# Designing a minibinder for a CUB domain of human CUB and sushi domain-containing protein 1

Target sequence: CGGYIQGKSGTVLSPGFPDFYPNSLNCTWTIEVSHGKGVQMIFHTFHLESSHDYLLITEDGSFSEPVARLTGSVLPHTIKAGLFGNFTAQLRFISDFSISYEGFNITFSEY

Starting binder sequence: SILRELLDMVENNDLSAEEMLAILRQLKEIIKEISASEYERLKMIEKILKVAEKKAENVSDARERRQVQMAIEGNMRVVEALLEEAERANN

Backbone model:
């Protein structure tokens, strides 16, 4: 799961969406938009097991110090990454061994 | 004990999907702290999960039933791995 996504816009879904995401996932996506642009991410669905399962977002590949570390069921506000011409963003979804929800549906676009 | 209470709850009640998920979350926290050397406790958790699996078939909403079944499968996989480890240690 995960992968490299190149384009001016696109969609990132949790595995199995809109069904419940599988247990024990560690998925990484890299989004690349046009050179000199940032990556804007809009959340349409977001429900993870609070404090057990996480979606991490980075602009520099450093998942130890992410731009966002998201969990629970509150729909996140729009997240912007790569503001200074760093035309990539990385997402990592980690789920533990049991209990899952709908996951996420994210659209990204360059800006 | 908390495990005996959970077993009684699952065996003797018609639980909603939400109530079953709550029990499964509590079992998850116990499973995270348990070792293979605690064989008796592992067997009781296995029994609770097997009873829960049977009871989950009665959840009428298909999406809720699937969610509960997936949670049971996840917990069971870890419990089975610990039981297998315990059996190897007895050799």
């Amino acid at each position: 799961c995960g992968g490299y996504i190149q384009g001016k816009s696109g969609t990132v879904l949790s595995p199995g969406f809109p069904d419940f995401y599988p247990n024990s996932l560690n998925c990484t996506w890299t989004i690349e938009v046009s050179h000199g642009k940032g990556v804007q991410m809009i959340f349409h669905t977001f429900h993870l097991e609070s404090s057990h399962d996480y979606l991490l977002i980075t602009e520099d590949g450093s998942f130890s110090e992410p731009v966002a570390r998201l969990t629970g069921s509150v729909l996140p506000h729009t997240i912007k990454a790569g503001l200074f011409g760093n035309f990539t963003a990385q997402l990592r979804f980690i789920s533990d061994f049991s209990i899952s929800y709908e996951g996420f549906n994210i659209t990204f676009s360059e800006y | 004990s908390i495990l005996r209470e959970l077993l009684d709850m699952v065996e003797n009640n018609d639980l909603s999907a939400e109530e079953m998920l709550a029990i499964l979350r509590q079992l998850k926290e116990i499973i995270k702290e348990i070792s293979a050397s605690e064989y008796e406790r592992l067997k009781m958790i296995e029994k609770i999960l097997k009873v829960a699996e049977k009871k989950a078939e009665n959840v009428s909403d298909a999406r809720e039933r699937r969610q509960v079944q997936m949670a049971i499968e996840g917990n069971m996989r870890v419990v089975e791995a610990l039981l297998e480890e315990a059996e190897r240690a007895n050799n």

All structures here are computer models of the binder with its target, so every binding outcome is a prediction rather than a measurement.

## Binder helices 3 and 4

Q: In step 1, what does the mutation Q67->M do in the binder's helix 4?

A: Predicted affinity falls sharply. Q67 rests against the target's F20 and hydrogen bonds to its S100 backbone. Methionine keeps the F20 contact and reaches the target's Y101, but cannot supply that bond, which probably matters more than the added packing. The starting design remains the parent sequence.

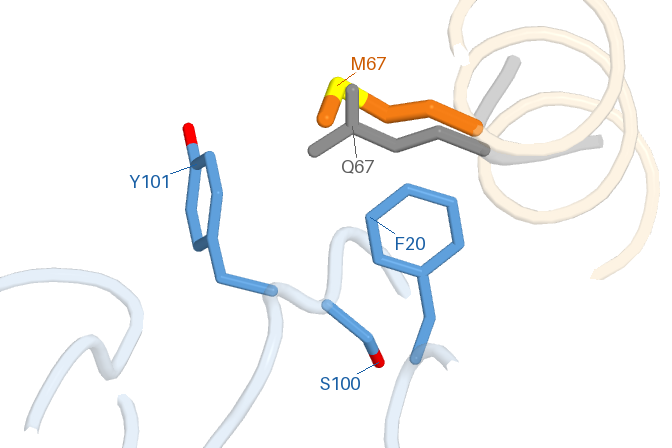
Q67->M with target F20, S100 and Y101; in close-ups the old side chain is gray, the new one orange and target residues blue. Dashes in these pictures mark polar contacts in a single prediction; the text follows the consensus of the predictions, so the two can differ.

Q: Step 2 tries R63->F, one helical turn earlier. What happens?

A: There is a large fall in predicted affinity, and the mutation is dropped. R63 hydrogen bonds to the target's P18 backbone and lies against its F20. Phenylalanine offers neither a donor nor a charge, which may explain why the binder can no longer be placed reliably.

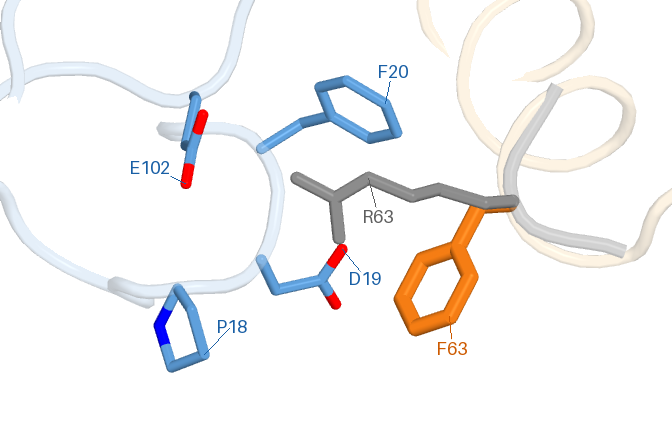
R63->F with target P18, D19, F20 and E102.

Q: How does E46->R, in helix 3, fare in step 3?

A: Predicted affinity holds about level. Neither side chain makes lasting contact with the target, so the charge reversal probably goes unfelt. The parent sequence keeps E46.

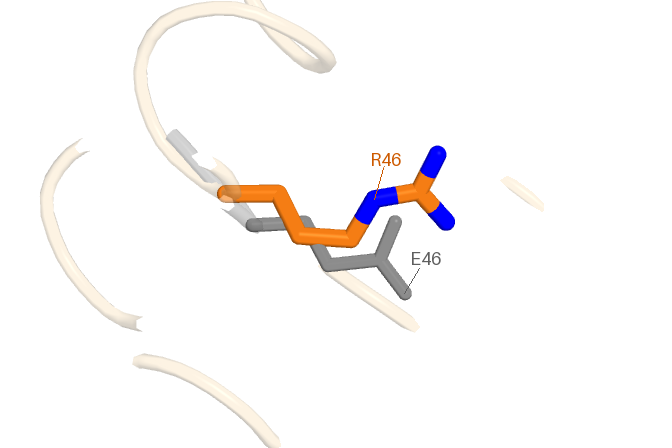
E46->R, with no target residue near enough to draw.

## The faces of helices 2 and 4

Q: Step 4 combines L24->V and I31->V in helix 2 with R63->W. What is the result?

A: Predicted affinity falls steeply, and all three are discarded. In the parent sequence, L24 grazes the target's I99 and I31 leans on its F97. Valine shortens both, while tryptophan replaces the arginine that bonds to the target's backbone. The modelled complex becomes uncertain, and this step cannot apportion the blame.

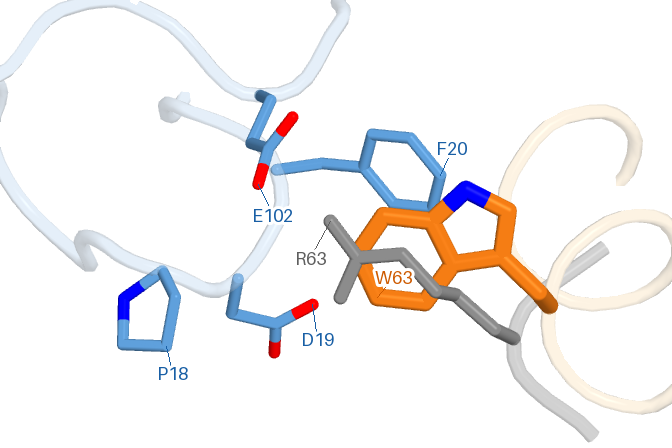
R63->W with target P18, D19, F20 and E102.

Q: What follows from L21->V, R63->F and R77->Q in step 5?

A: The set is rejected after a large fall in predicted affinity. The binder's L21 only brushes the target's I99, and R77 has no lasting partner on the target. No dependable binding arrangement emerges, as with R63->F alone, so that mutation could account for the result.

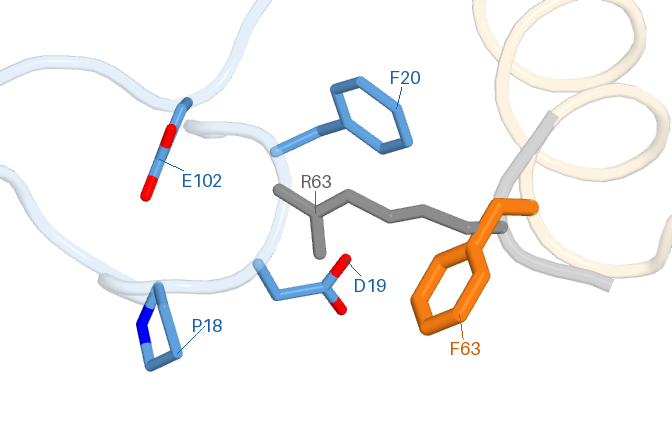
R63->F with target P18, D19, F20 and E102.

Q: Step 6 makes G74->Q in helix 4. How does the design respond?

A: Predicted affinity is essentially unchanged. G74 skims the target's N23, F97 and S98, whereas glutamine settles against N23 and S98 and hydrogen bonds to the target's I99 backbone. Elsewhere, binder K28 gains contact with target D96, and binder R66 with target F20. Ordering a flexible polar side chain may cost as much as these contacts return. G74 stays.

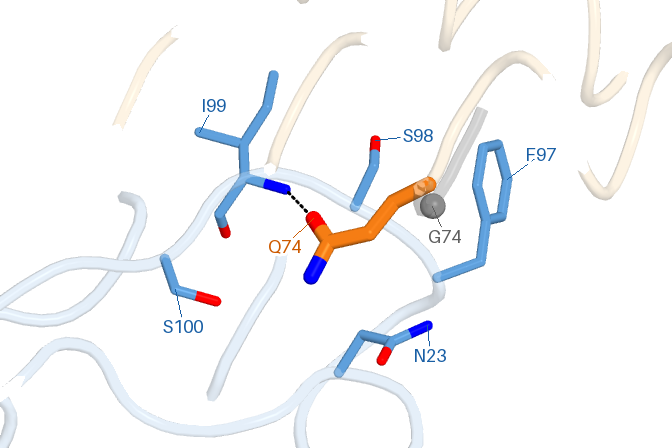
G74->Q with target N23, F97, S98, I99 and S100.

Q: What does L24->R do on its own in step 7?

A: Predicted affinity falls a long way, so L24 is retained. The leucine has only a glancing contact with the target's I99, yet with arginine the binder finds no well-defined position. A long, charged side chain may crowd this nonpolar spot or disturb the binder's own packing.

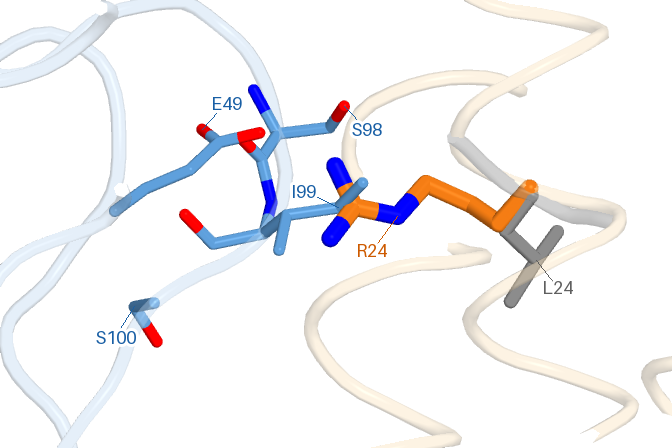
L24->R, overlaid on the parent's pose, with target E49, S98, I99 and S100.

Q: And V78->P, in helix 4, in step 8?

A: Little changes in predicted affinity. Valine and proline both sit against the target's F97, suggesting that a compact nonpolar side chain is enough here, despite proline's tendency to strain helices. The mutation is not carried forward.

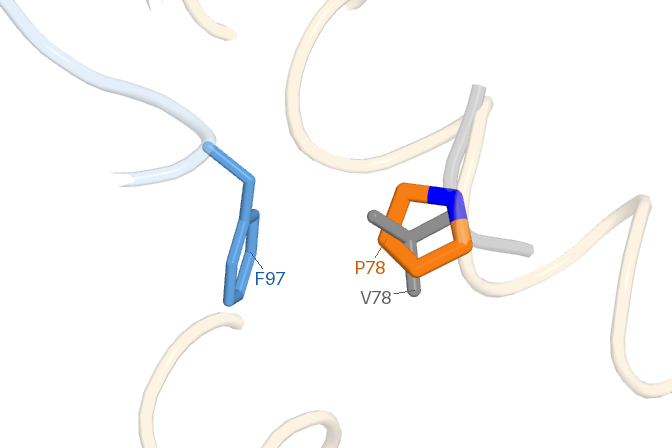
V78->P with target F97.

## Around the target's I99 and Y101

Q: Step 9 brings together R25->H, K32->R and Q67->P. What comes of it?

A: A steep fall in predicted affinity rules out the set, and the binder's placement is unclear. In the parent sequence, R25 lies along the target's I99 and hydrogen bonds to its Y101, while K32 touches its F97. Histidine has less reach than R25, and proline removes Q67's bonding amide and may bend helix 4. Either could contribute, but no mutation is isolated.

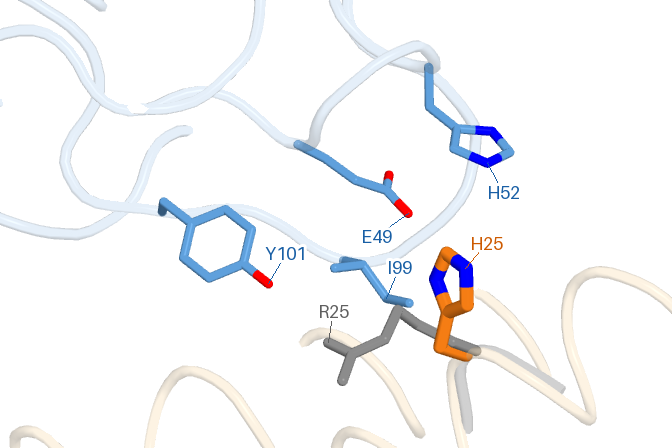
R25->H with target E49, H52, I99 and Y101.

Q: Where do L21->F, I31->V and R66->Q lead in step 10?

A: Predicted affinity stays about the same, and the parent sequence stands. Phenylalanine turns a faint contact with the target's I99 into packing against I99 and Y101. V31 still meets the target's F97, and Q66, like R66, just grazes its D19. Binder K28 gains target I99 and binder K32 gains target H52, but R25 loses its hydrogen bond and A71 its contact with target I99. Gains and losses may cancel.

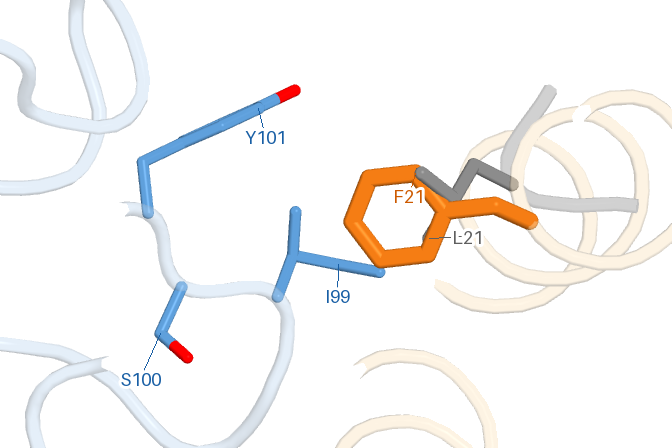
L21->F with target I99, S100 and Y101.

Q: In step 11, what is the effect of E29->Q, R63->L and A71->L?

A: Predicted affinity falls heavily, and none is kept. E29 normally hydrogen bonds to the target's H52, and A71 fits against its I99. The set removes E29's charge, strips position 63 of its donor and adds bulk at 71. With no trustworthy model of the complex, their separate effects are unknown.

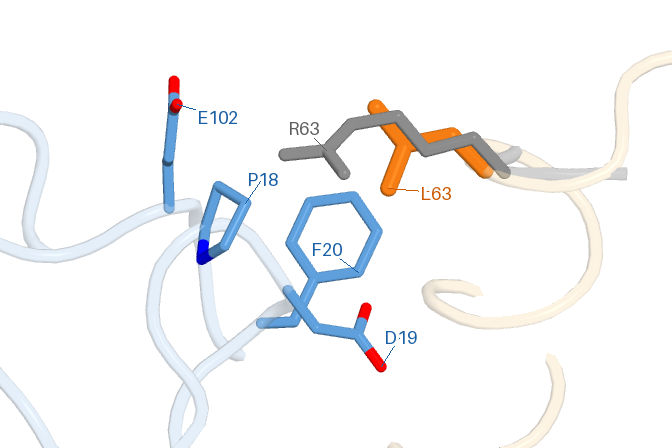
R63->L, overlaid on the parent's pose, with target P18, D19, F20 and E102.

## The acidic loops and the helices behind the interface

Q: Step 12 tests R63->W by itself. How does it do?

A: The fall in predicted affinity is large, and R63 stays. As with phenylalanine, the binder has no clear position on the target. A rigid ring apparently cannot replace a flexible cation that lies against the target's F20 while bonding to its P18 backbone. This mutation alone could explain step 4.

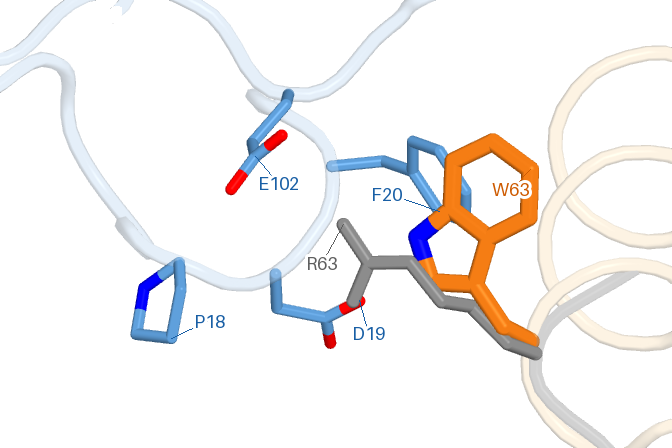
R63->W, overlaid on the parent's pose, with target P18, D19, F20 and E102.

Q: What happens with R25->E, K28->L and A71->I in step 13?

A: Predicted affinity falls drastically, and the set is abandoned. K28 forms salt bridges with the target's E49 and D96, touches its H52 and F97, and hydrogen bonds to its S98 backbone. Leucine can make none of those polar links, E25 brings negative charge near an acidic surface, and I71 may crowd the target's I99. The complex is poorly defined, so these remain possible causes.

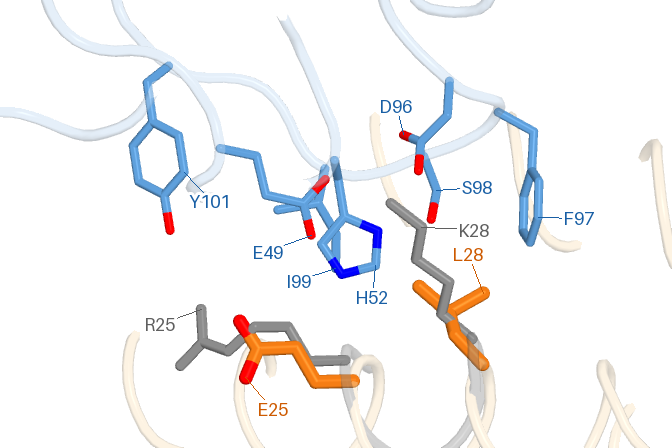
K28->L and R25->E, overlaid on the parent's pose, with target E49, H52, D96, F97, S98, I99 and Y101.

Q: Step 14 makes L7->Y, I23->V and V51->L, in helices 1, 2 and 3 respectively. What is the outcome?

A: Predicted affinity rises, and this variant becomes the parent sequence. None of these positions steadily touches the target before or after, so the contacts do not explain the gain. Better packing within the binder is one possibility, but no single mutation can be credited.

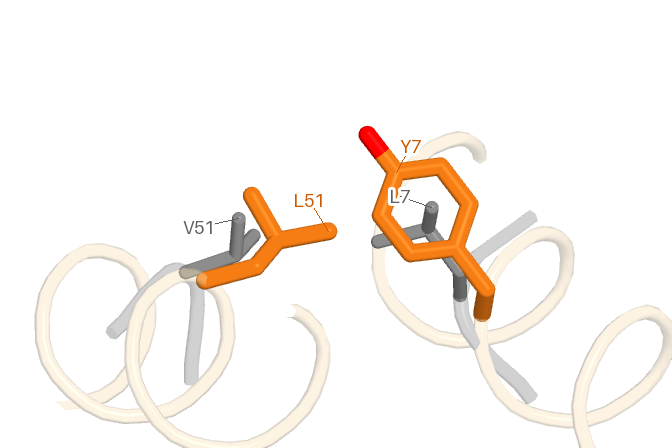
L7->Y and V51->L, with no target residue near enough to draw.

Q: How does that sequence take L21->I, R25->Y and R63->K in step 15?

A: Predicted affinity falls sharply, and the mutations are set aside. I21 only brushes the target's I99 and Y101, while Y25 keeps the I99 contact but loses the bond to Y101. K63 still meets the target's F20, but loses the P18 backbone bond and the salt bridge to target D19 that R63 makes in this parent. Positive charge alone may be insufficient at 63, though the other mutations could share responsibility.

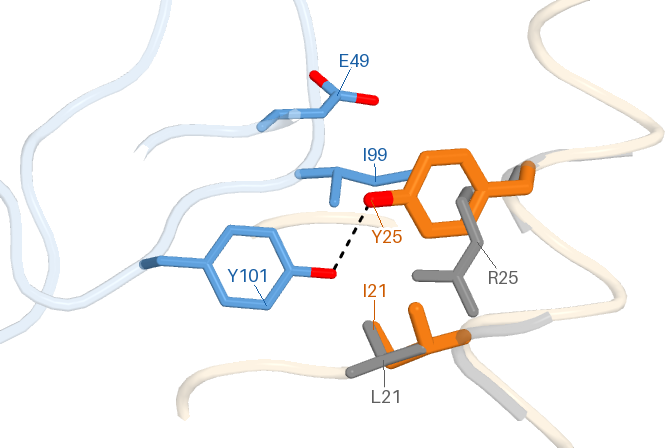
R25->Y and L21->I with target E49, I99 and Y101.

## Along the target's D96–S100 loop

Q: Step 16 tries K32->Y in helix 2. What does it change?

A: A rise in predicted affinity makes this the new parent sequence. Lysine touches only the target's F97, whereas tyrosine nestles against its H52 and F97 and hydrogen bonds to its D96. The ring likely suits these aromatic neighbours, with the hydroxyl serving the nearby acid.

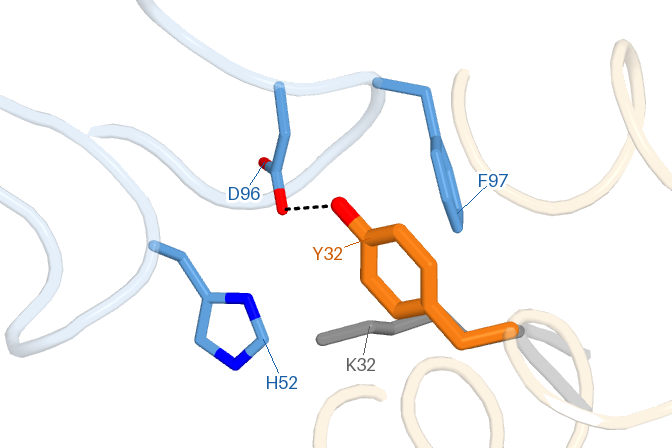
K32->Y with target H52, D96 and F97.

Q: What do I48->T, N75->E and A86->N produce in step 17?

A: Predicted affinity falls far below that of the parent sequence, which is retained. N75 hydrogen bonds to the target's S98, and glutamate is longer, charged and lacks a donor. I48 and A86 make no steady target contact, but polar replacements could weaken helices 3 and 4. The binder's placement becomes unreliable, and the cause is unresolved.

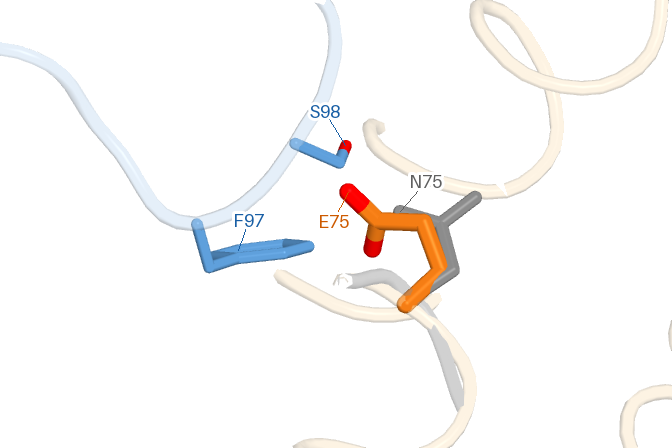
N75->E, overlaid on the parent's pose, with target F97 and S98.

Q: Step 18 combines R25->L, Q67->E and M70->I. How does it fare?

A: The result is a large fall in predicted affinity, so none is adopted. Leucine cannot reproduce R25's bond to the target's Y101, glutamate lacks Q67's amide donor, and branched isoleucine may fit the target's F20 less well than M70. No convincing complex is modelled to distinguish these explanations.

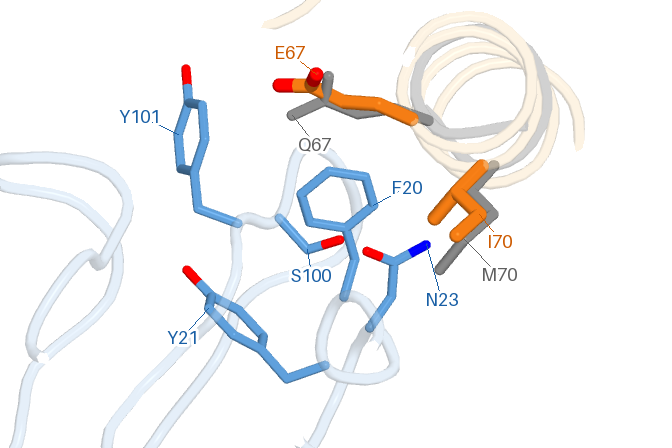
Q67->E and M70->I with target F20, Y21, N23, S100 and Y101.

## What this target wants from a binder

The best design carries L7->Y, I23->V, V51->L and K32->Y. Its predicted affinity exceeds that of the starting design, and its interface is modelled with confidence.

Final binder sequence: SILRELYDMVENNDLSAEEMLAVLRQLKEIIYEISASEYERLKMIEKILKLAEKKAENVSDARERRQVQMAIEGNMRVVEALLEEAERANN

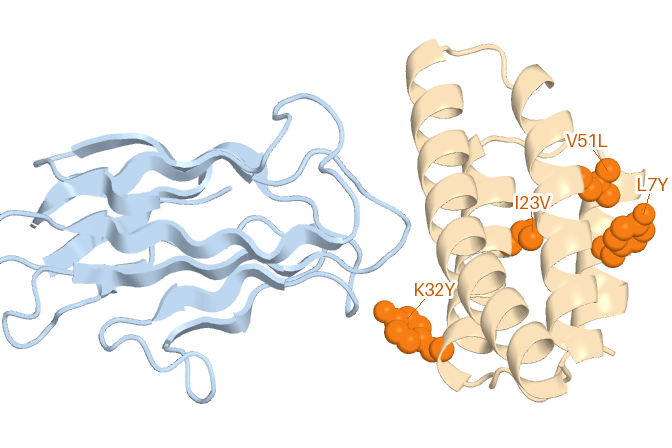
The final complex, with the target pale blue, the binder pale orange and side chains that differ from the start as orange spheres.

The predictions favor a binder whose helices 2 and 4 cover the target's F20, F97 and I99 while forming polar links to the surrounding loops. On helix 4, the clearest preferences are arginine at 63 and glutamine at 67, each combining contact with target F20 and a hydrogen bond to the target's backbone. The final model also pairs binder M70 with target F20, A71 with I99, N75 with S98, V78 with F97 and R66 with D19.

On helix 2, the predictions favor tyrosine at 32, spanning the target's H52, D96 and F97. Lysine at 28 complements the target's acidic E49 and D96, while R25 bonds to target Y101, E29 bonds to target H52, and I31 supplies nonpolar contact with target F97. These last four positions were changed only in combinations, so their individual requirements are less certain.

The predictions argue against aromatic rings at binder position 63, methionine at 67 and arginine at 24. Glutamine at 74 and proline at 78 are tolerated without a gain. Extra contacts do not guarantee higher predicted affinity, and mutations away from the interface can raise it.